# A minibinder against Vagococcus carniphilus phosphoribosylglycinamide formyltransferase

The binder covered a surface of Vagococcus carniphilus phosphoribosylglycinamide formyltransferase made mostly of loops, with a few helical residues. Several lysines and an arginine gave the site a basic character, alongside small polar residues and a hydrophobic methionine and isoleucine.

Target sequence: MRFAVFASGNGSNFEAILKAVKRNEISAELVCLFSDKSTSYAVQRAKDNGVPYFILEKESKQTKEEYETKLVYLMKKEKVDCVVLAGYMRILGKTFLTAYPNRVINIHPSLLPNFPGKYGIKDAFDRGVKKTGITIHQVDDGIDTGPIIFQKEIETKDFKTLEELEEKIHELEHKYYPIVIEEFVRELMTE

Starting binder sequence: MTKAEIEAEMERIAEEARDLLRNATGADQSAVDELMELVELAVHGKMDFDGQEERLAELRKKYPEDDALIERVFKLGEEWRAVEAQLQ

Here is the predicted structure of the unmutated complex.
């Protein structure tokens, strides 16, 4: 079982996943980091740790289908069996998801379906909700939709600032995403 | 970069896009107005990557004479989102 991690930015979840791989906590092979941004710090993390990486920036006049056709070709050439989204900011479309059906997972910093979208932590904090958390799910055609694999709740009463909540949420992501990835790859291996 | 530095850089890029559009004196004013609306929707978190790209593609078809301006707004938007991604 060979998996790729997709990231557009900081890549702190990629680093947590990589550490779990090095500890033999994920039984699949992490074959590469992919980024749509040459400026992604996740790319630097891959370089620093000797992980192969690929960059494919989308051109302004390129359609999503054209871009994803190249991305599918790249992932197939590298013999990637499944994809782990970890701060990947583009929405995967039909071209990619048809090539990797039930082979893509994502992590979102809210208790989906509540607070979808890129500001899930801030929106939950500003709303003053009593509970928030993380959701790990399979990716289908919708934004932050697909079968939920795992959720972890936390109570918000102990966090006075957005920064404190963000730190706790990222801590949960780094703890649980590697665990859920191991479960996901094991299930794929039994198919 | 710290969170404050990332947010400041995002605001700098957004203001660069606004200044570009304010100074686009040879462009179709309707194109300028629609591009400014797009910038403000994106900056305020009311438009995701796919929505922004679809809108820009529509504007390229609608305003073919303003392709250079649209391309510059696209590149600033990509830069802004690359910096934003570092918050993740």

At the start, binder helix 3 lay against the target's K58 to K64 stretch and its M89 and R90. Helix 4 reached target S60, K61, K37, S8, K118 and Y119, while helix 1 met target E163 and E166.

All structures and effects on binding here are computed estimates, presumably reasonable, and none was measured. Each variant was made from, and compared with, the best design up to that point, called the parent.

## The basic residues and the S60 loop

Here E78D raised predicted binding by a large margin. Binder E78 had formed salt bridges with target K37 and R90; the shorter aspartate kept only the K37 bridge and sat near the like charge of target E57. Elsewhere, binder D50 gained a hydrogen bond to the target's I91 backbone, and binder Q86 settled against target G9. The local contacts alone did not explain the gain, which may have come from a shift in the binder's seating. E78D was carried forward.

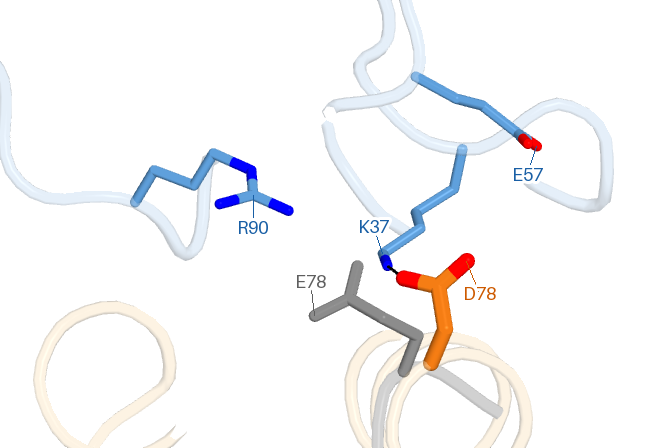
E78D is shown with the old side chain in gray, the new one in orange, and target K37, E57 and R90 in blue. In every panel, a dashed line is a polar contact in that particular model; a bond that most other predictions lack is treated as absent in the text.

When F74H was put into the binder, predicted affinity fell steeply. The phenylalanine had rested against target E59 and S60, and the histidine variant could not be placed reliably on the target. A smaller, more polar ring may have given less support than this particular parent needed.

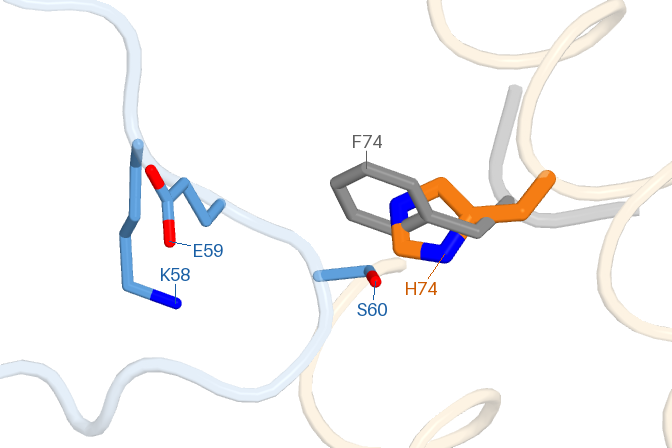
F74H is shown beside target K58, E59 and S60.

When it came to E53L/R81Y, modelled binding got much worse. Binder E53 had paired with target K58 and R90, whereas leucine only lay against K58. Binder Y81 removed a positive charge near target K37 but merely grazed K118. The lost salt bridges were a plausible cause, although the two changes were not separated.

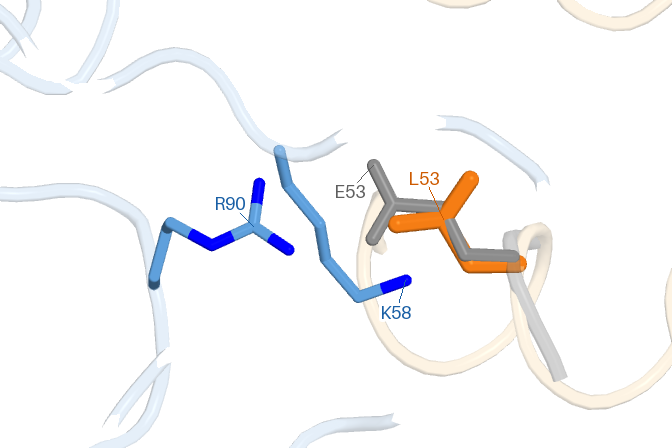
E53L is shown with target K58 and R90.

## The M89 to I91 patch and the S8 loop

For the binder carrying F49I, association was predicted to be favored over the parent. The phenylalanine had contacted target M89, while isoleucine lay against R90 and I91. Binder D48, D50 and E53 also gained packing against target I91, K64 and K58, respectively, although D50 lost its hydrogen bond to the I91 backbone. The compact, branched side chain probably let helix 3 fit more closely. F49I joined E78D in the parent.

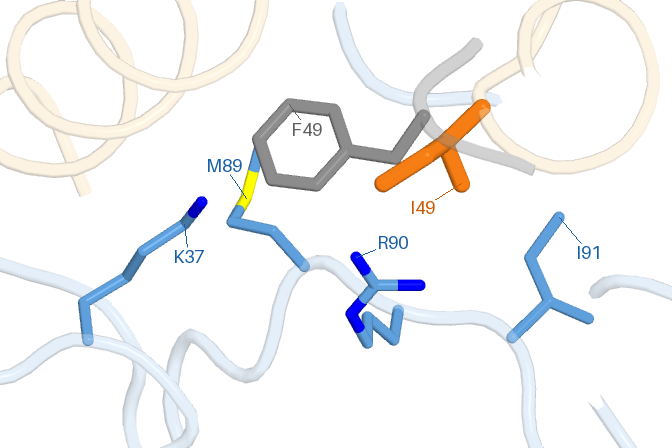
F49I is shown among target K37, M89, R90 and I91.

A85I sharply lowered computed binding. Alanine had touched only target S8; isoleucine reached G9 and M89 as well, but binder A82 lost its contact with target K37. The added bulk may have propped helix 4 away from the surface, so that more local contact meant a poorer overall fit.

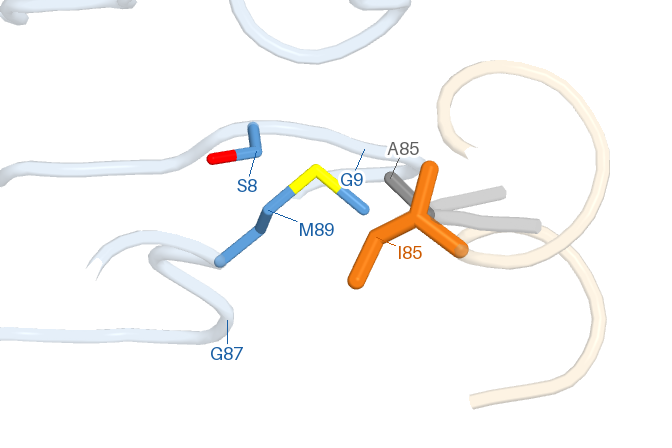
A85I is shown with target S8, G9, G87 and M89.

## Along the K58 to K64 stretch

With K75R in the binder, predicted affinity held. Neither side chain made a lasting contact with the target, consistent with an exchange of positive residues outside the interface. The parent kept K75.

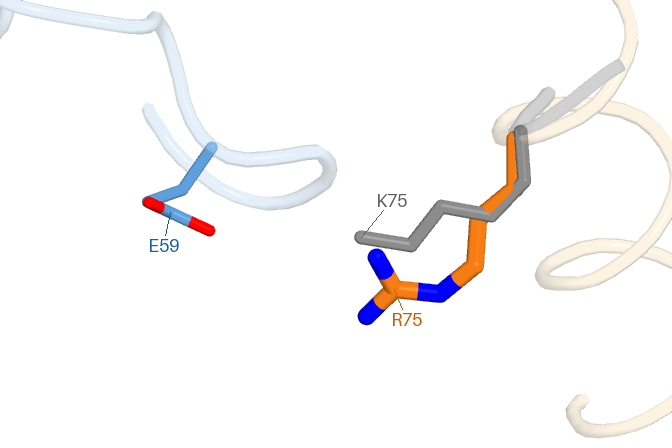
K75R is shown with target E59.

As for E53F, modelled binding got far worse. The glutamate had bridged target K58 and R90, and with phenylalanine no dependable arrangement of the complex emerged. Together with the earlier leucine variant, this suggested that hydrophobic bulk could not replace a negative charge between those basic residues.

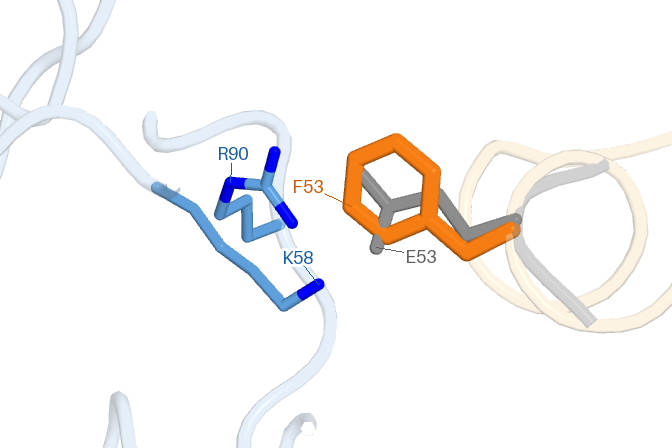
E53F is shown laid onto the parent's pose, with target K58 and R90.

For the binder carrying D50E/D78Q, predicted association was strongly disfavored relative to the parent. Binder D50 had packed against target K64 and I91 and formed a salt bridge with K64, while binder D78 had paired with target K37. One change lengthened an acid and the other removed a charge. The variant's placement was too uncertain to read contacts from, and neither change could be blamed alone.

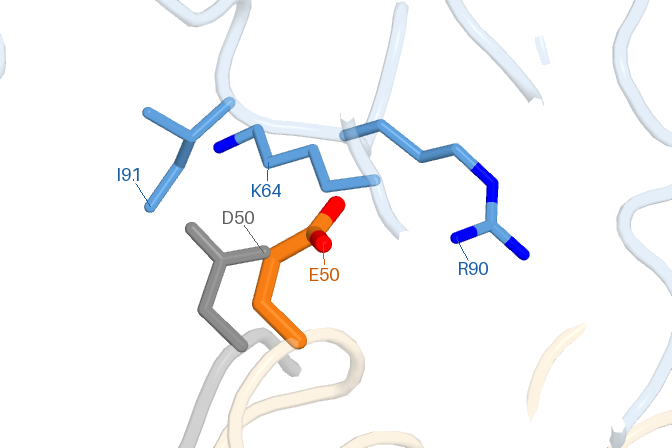
D50E is shown with target K64, R90 and I91.

## The loops bearing G9, K61 and Y119

Here Q86L kept predicted binding steady. Glutamine had only brushed target G9 and N10, and leucine made firmer contact with G9. A glycine offers little surface for a leucine to bury, which may be why nothing came of it. The change was not retained.

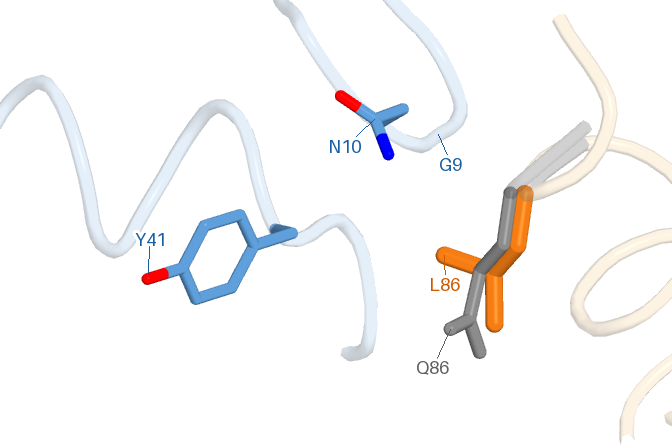
Q86L is shown near target G9, N10 and Y41.

When G45Y/R60W went into the binder, computed affinity fell a long way. Binder Y45 leaned on target Y119, which the glycine had hardly reached. Binder W60 lay against target S60 and K61, giving up the arginine's hydrogen bond to S60 along with its like charge near K61. The lost hydrogen bond, the tryptophan's bulk or the loss of a flexible loop glycine could each have contributed.

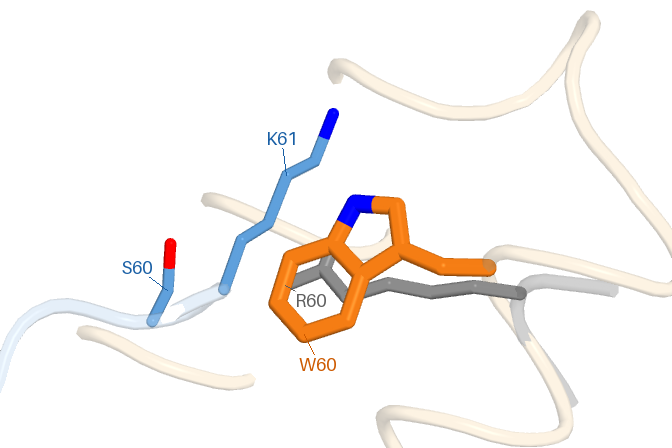
R60W is shown with target S60 and K61.

In the case of Q88D, modelled binding stayed where it was. The binder's terminal residue exchanged its contact with target M89 for packing against N10 and a hydrogen bond to that residue's backbone. The trade appeared to be even, and Q88 remained.

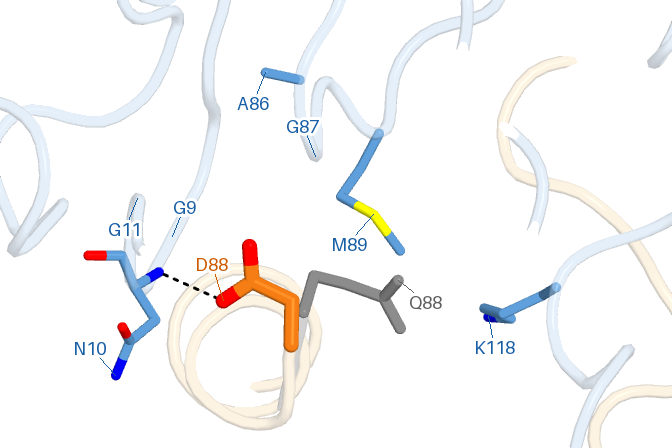
Q88D is shown with target residues including G9, N10, M89 and K118.

## K37 and the helical edge

For the binder carrying A82D, association was predicted to be heavily disfavored. Alanine had rested on target K37, and aspartate kept that contact while adding a salt bridge to it. These contacts did not explain the loss. Possibly, stripping water from a carboxylate in close quarters cost more than the ion pair returned.

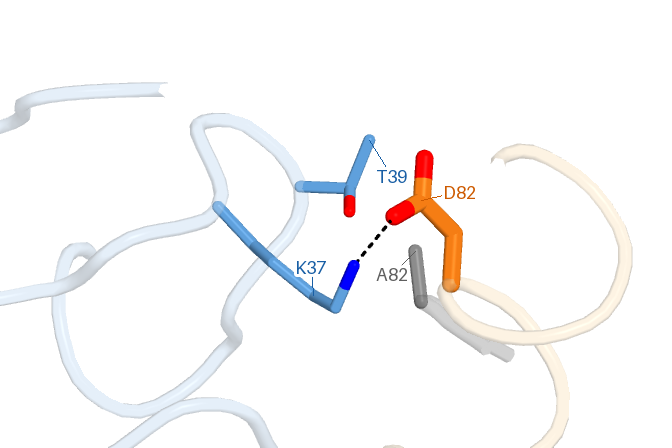
A82D is shown beside target K37 and T39.

K3L left computed binding about level. The binder's salt bridge with target E166 gave way to hydrophobic contact with L162, so helix 1 seemed about equally well served by either chemistry. The parent kept K3.

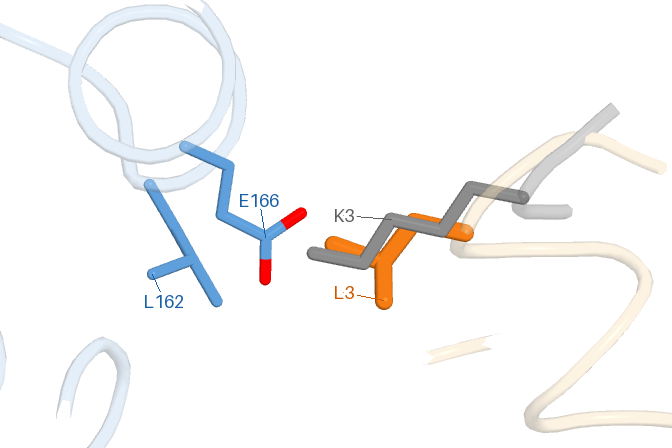
K3L is shown with target L162 and E166.

## Helix 4 and the binder's tail

When F74H/Q88F was put into the binder, predicted affinity rose. Binder H74 kept the phenylalanine's contact with target S60. Binder F88 reached target M89, K118 and Y119, where glutamine had met only M89, and binder D78 lost its salt bridge with target K37.

An aromatic ring suits a surface of methionine, tyrosine and the carbon chain of a lysine, making F88 a plausible source of the gain. However, Q88F was never tried alone, and the poor result for F74H came from an earlier parent, so the credit stayed with the pair. Both changes were carried forward.

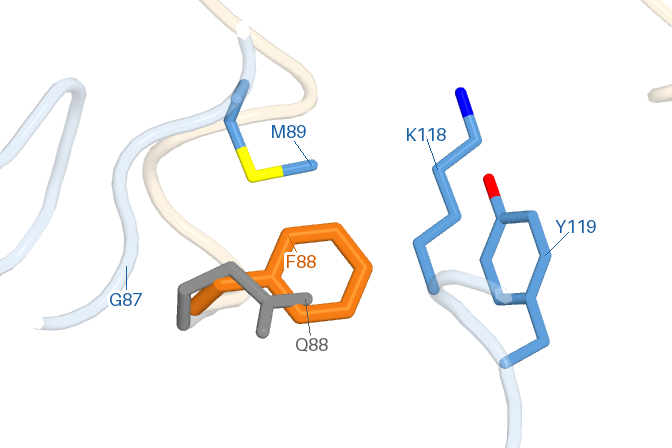
Q88F is shown among target G87, M89, K118 and Y119.

When it came to A85L, modelled binding got much worse. Leucine kept the alanine's contact with target S8 and added K37, M89 and a backbone-to-backbone hydrogen bond with N10. Yet binder A82 came off target K37, as it had with A85I, and binder D48 came off target I91. Both larger side chains thus appeared to disturb the binder's seating.

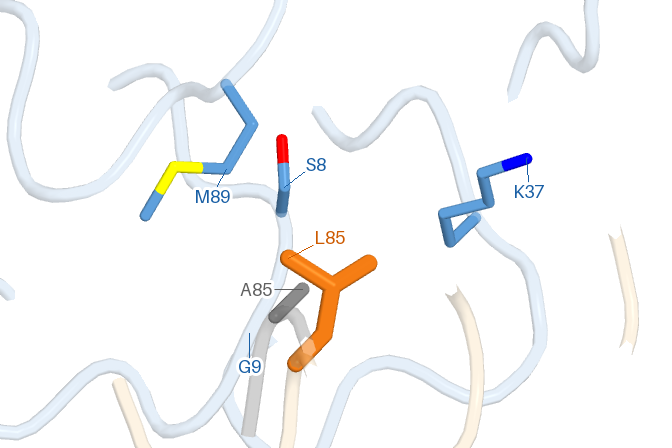
A85L is shown with target S8, G9, K37 and M89.

For the binder carrying H74Y, predicted association was on par with the parent. Tyrosine stayed against target S60 and added a hydrogen bond to the K58 backbone. Binder R60 also hydrogen-bonded to target S60, and binder D78 recovered its bridge to target K37. These exposed polar contacts may have done little more than replace bonds to water, and H74 was kept.

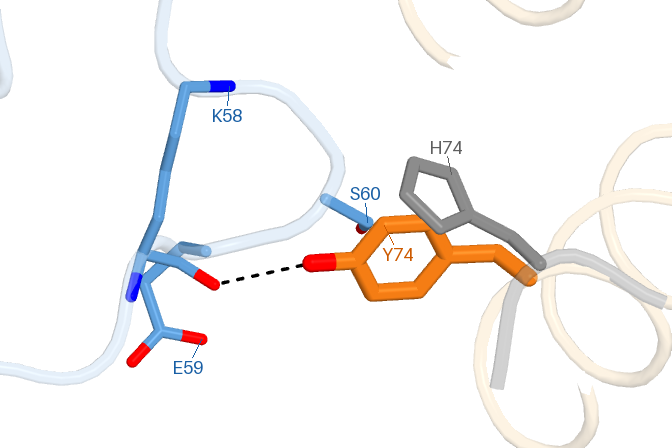
H74Y is shown beside target K58, E59 and S60.

Here D78P greatly lowered predicted binding. The aspartate had only skimmed target K37, and proline made no consistent contact. Farther away, binder R60 and D67 both lost hold of target K61. Proline lacks the backbone hydrogen that a helix relies on, so a distortion of helix 4 was the likely cause. The parent kept D78.

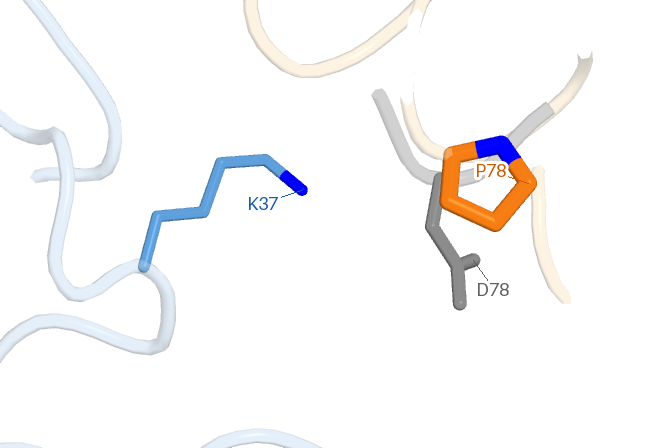
D78P is shown with target K37.

## The interface as a whole

The best design carried F49I/F74H/E78D/Q88F. It was predicted to bind far better than the start, with a confidently modelled interface.

Its sequence: MTKAEIEAEMERIAEEARDLLRNATGADQSAVDELMELVELAVHGKMDIDGQEERLAELRKKYPEDDALIERVHKLGDEWRAVEAQLF

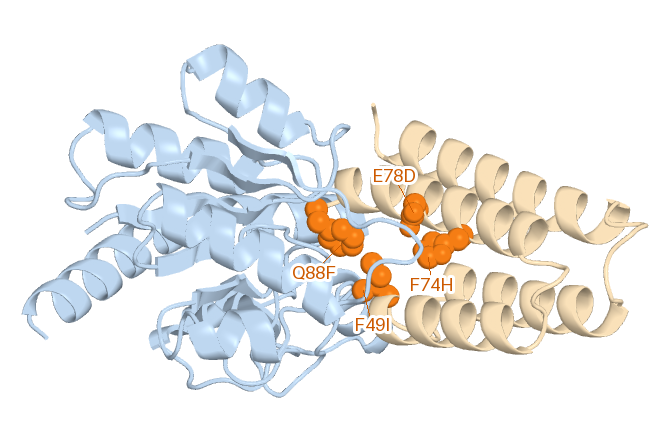
The whole complex is shown with the target in pale blue, the binder in pale orange, and side chains that differ from the start as orange spheres.

The predictions favored a binder that met this basic surface with well-placed acids: binder E53 against target K58 and R90, D50 against K64, D67 against K61 and E84 against K118. Among these, the evidence was strongest for E53; D50 was changed only in a pair, and D67 and E84 were never varied. At binder position 78, aspartate was preferred to glutamate, even though its salt bridge did not persist.

For packing, the predictions favored a compact isoleucine at binder position 49 beside target R90, and F88 against target M89, K118 and Y119 in combination with histidine or tyrosine at binder position 74 against target S60. Binder positions 3, 75 and 86 tolerated the substitutions tried.

Binder positions 82 and 85, facing target K37 and S8, fared best as alanines. The changes to avoid, by these predictions, were an acid at 82, larger hydrophobic residues at 85, a hydrophobic replacement for E53, proline within helix 4, F74H on its own, and the pairs G45Y/R60W and D50E/D78Q.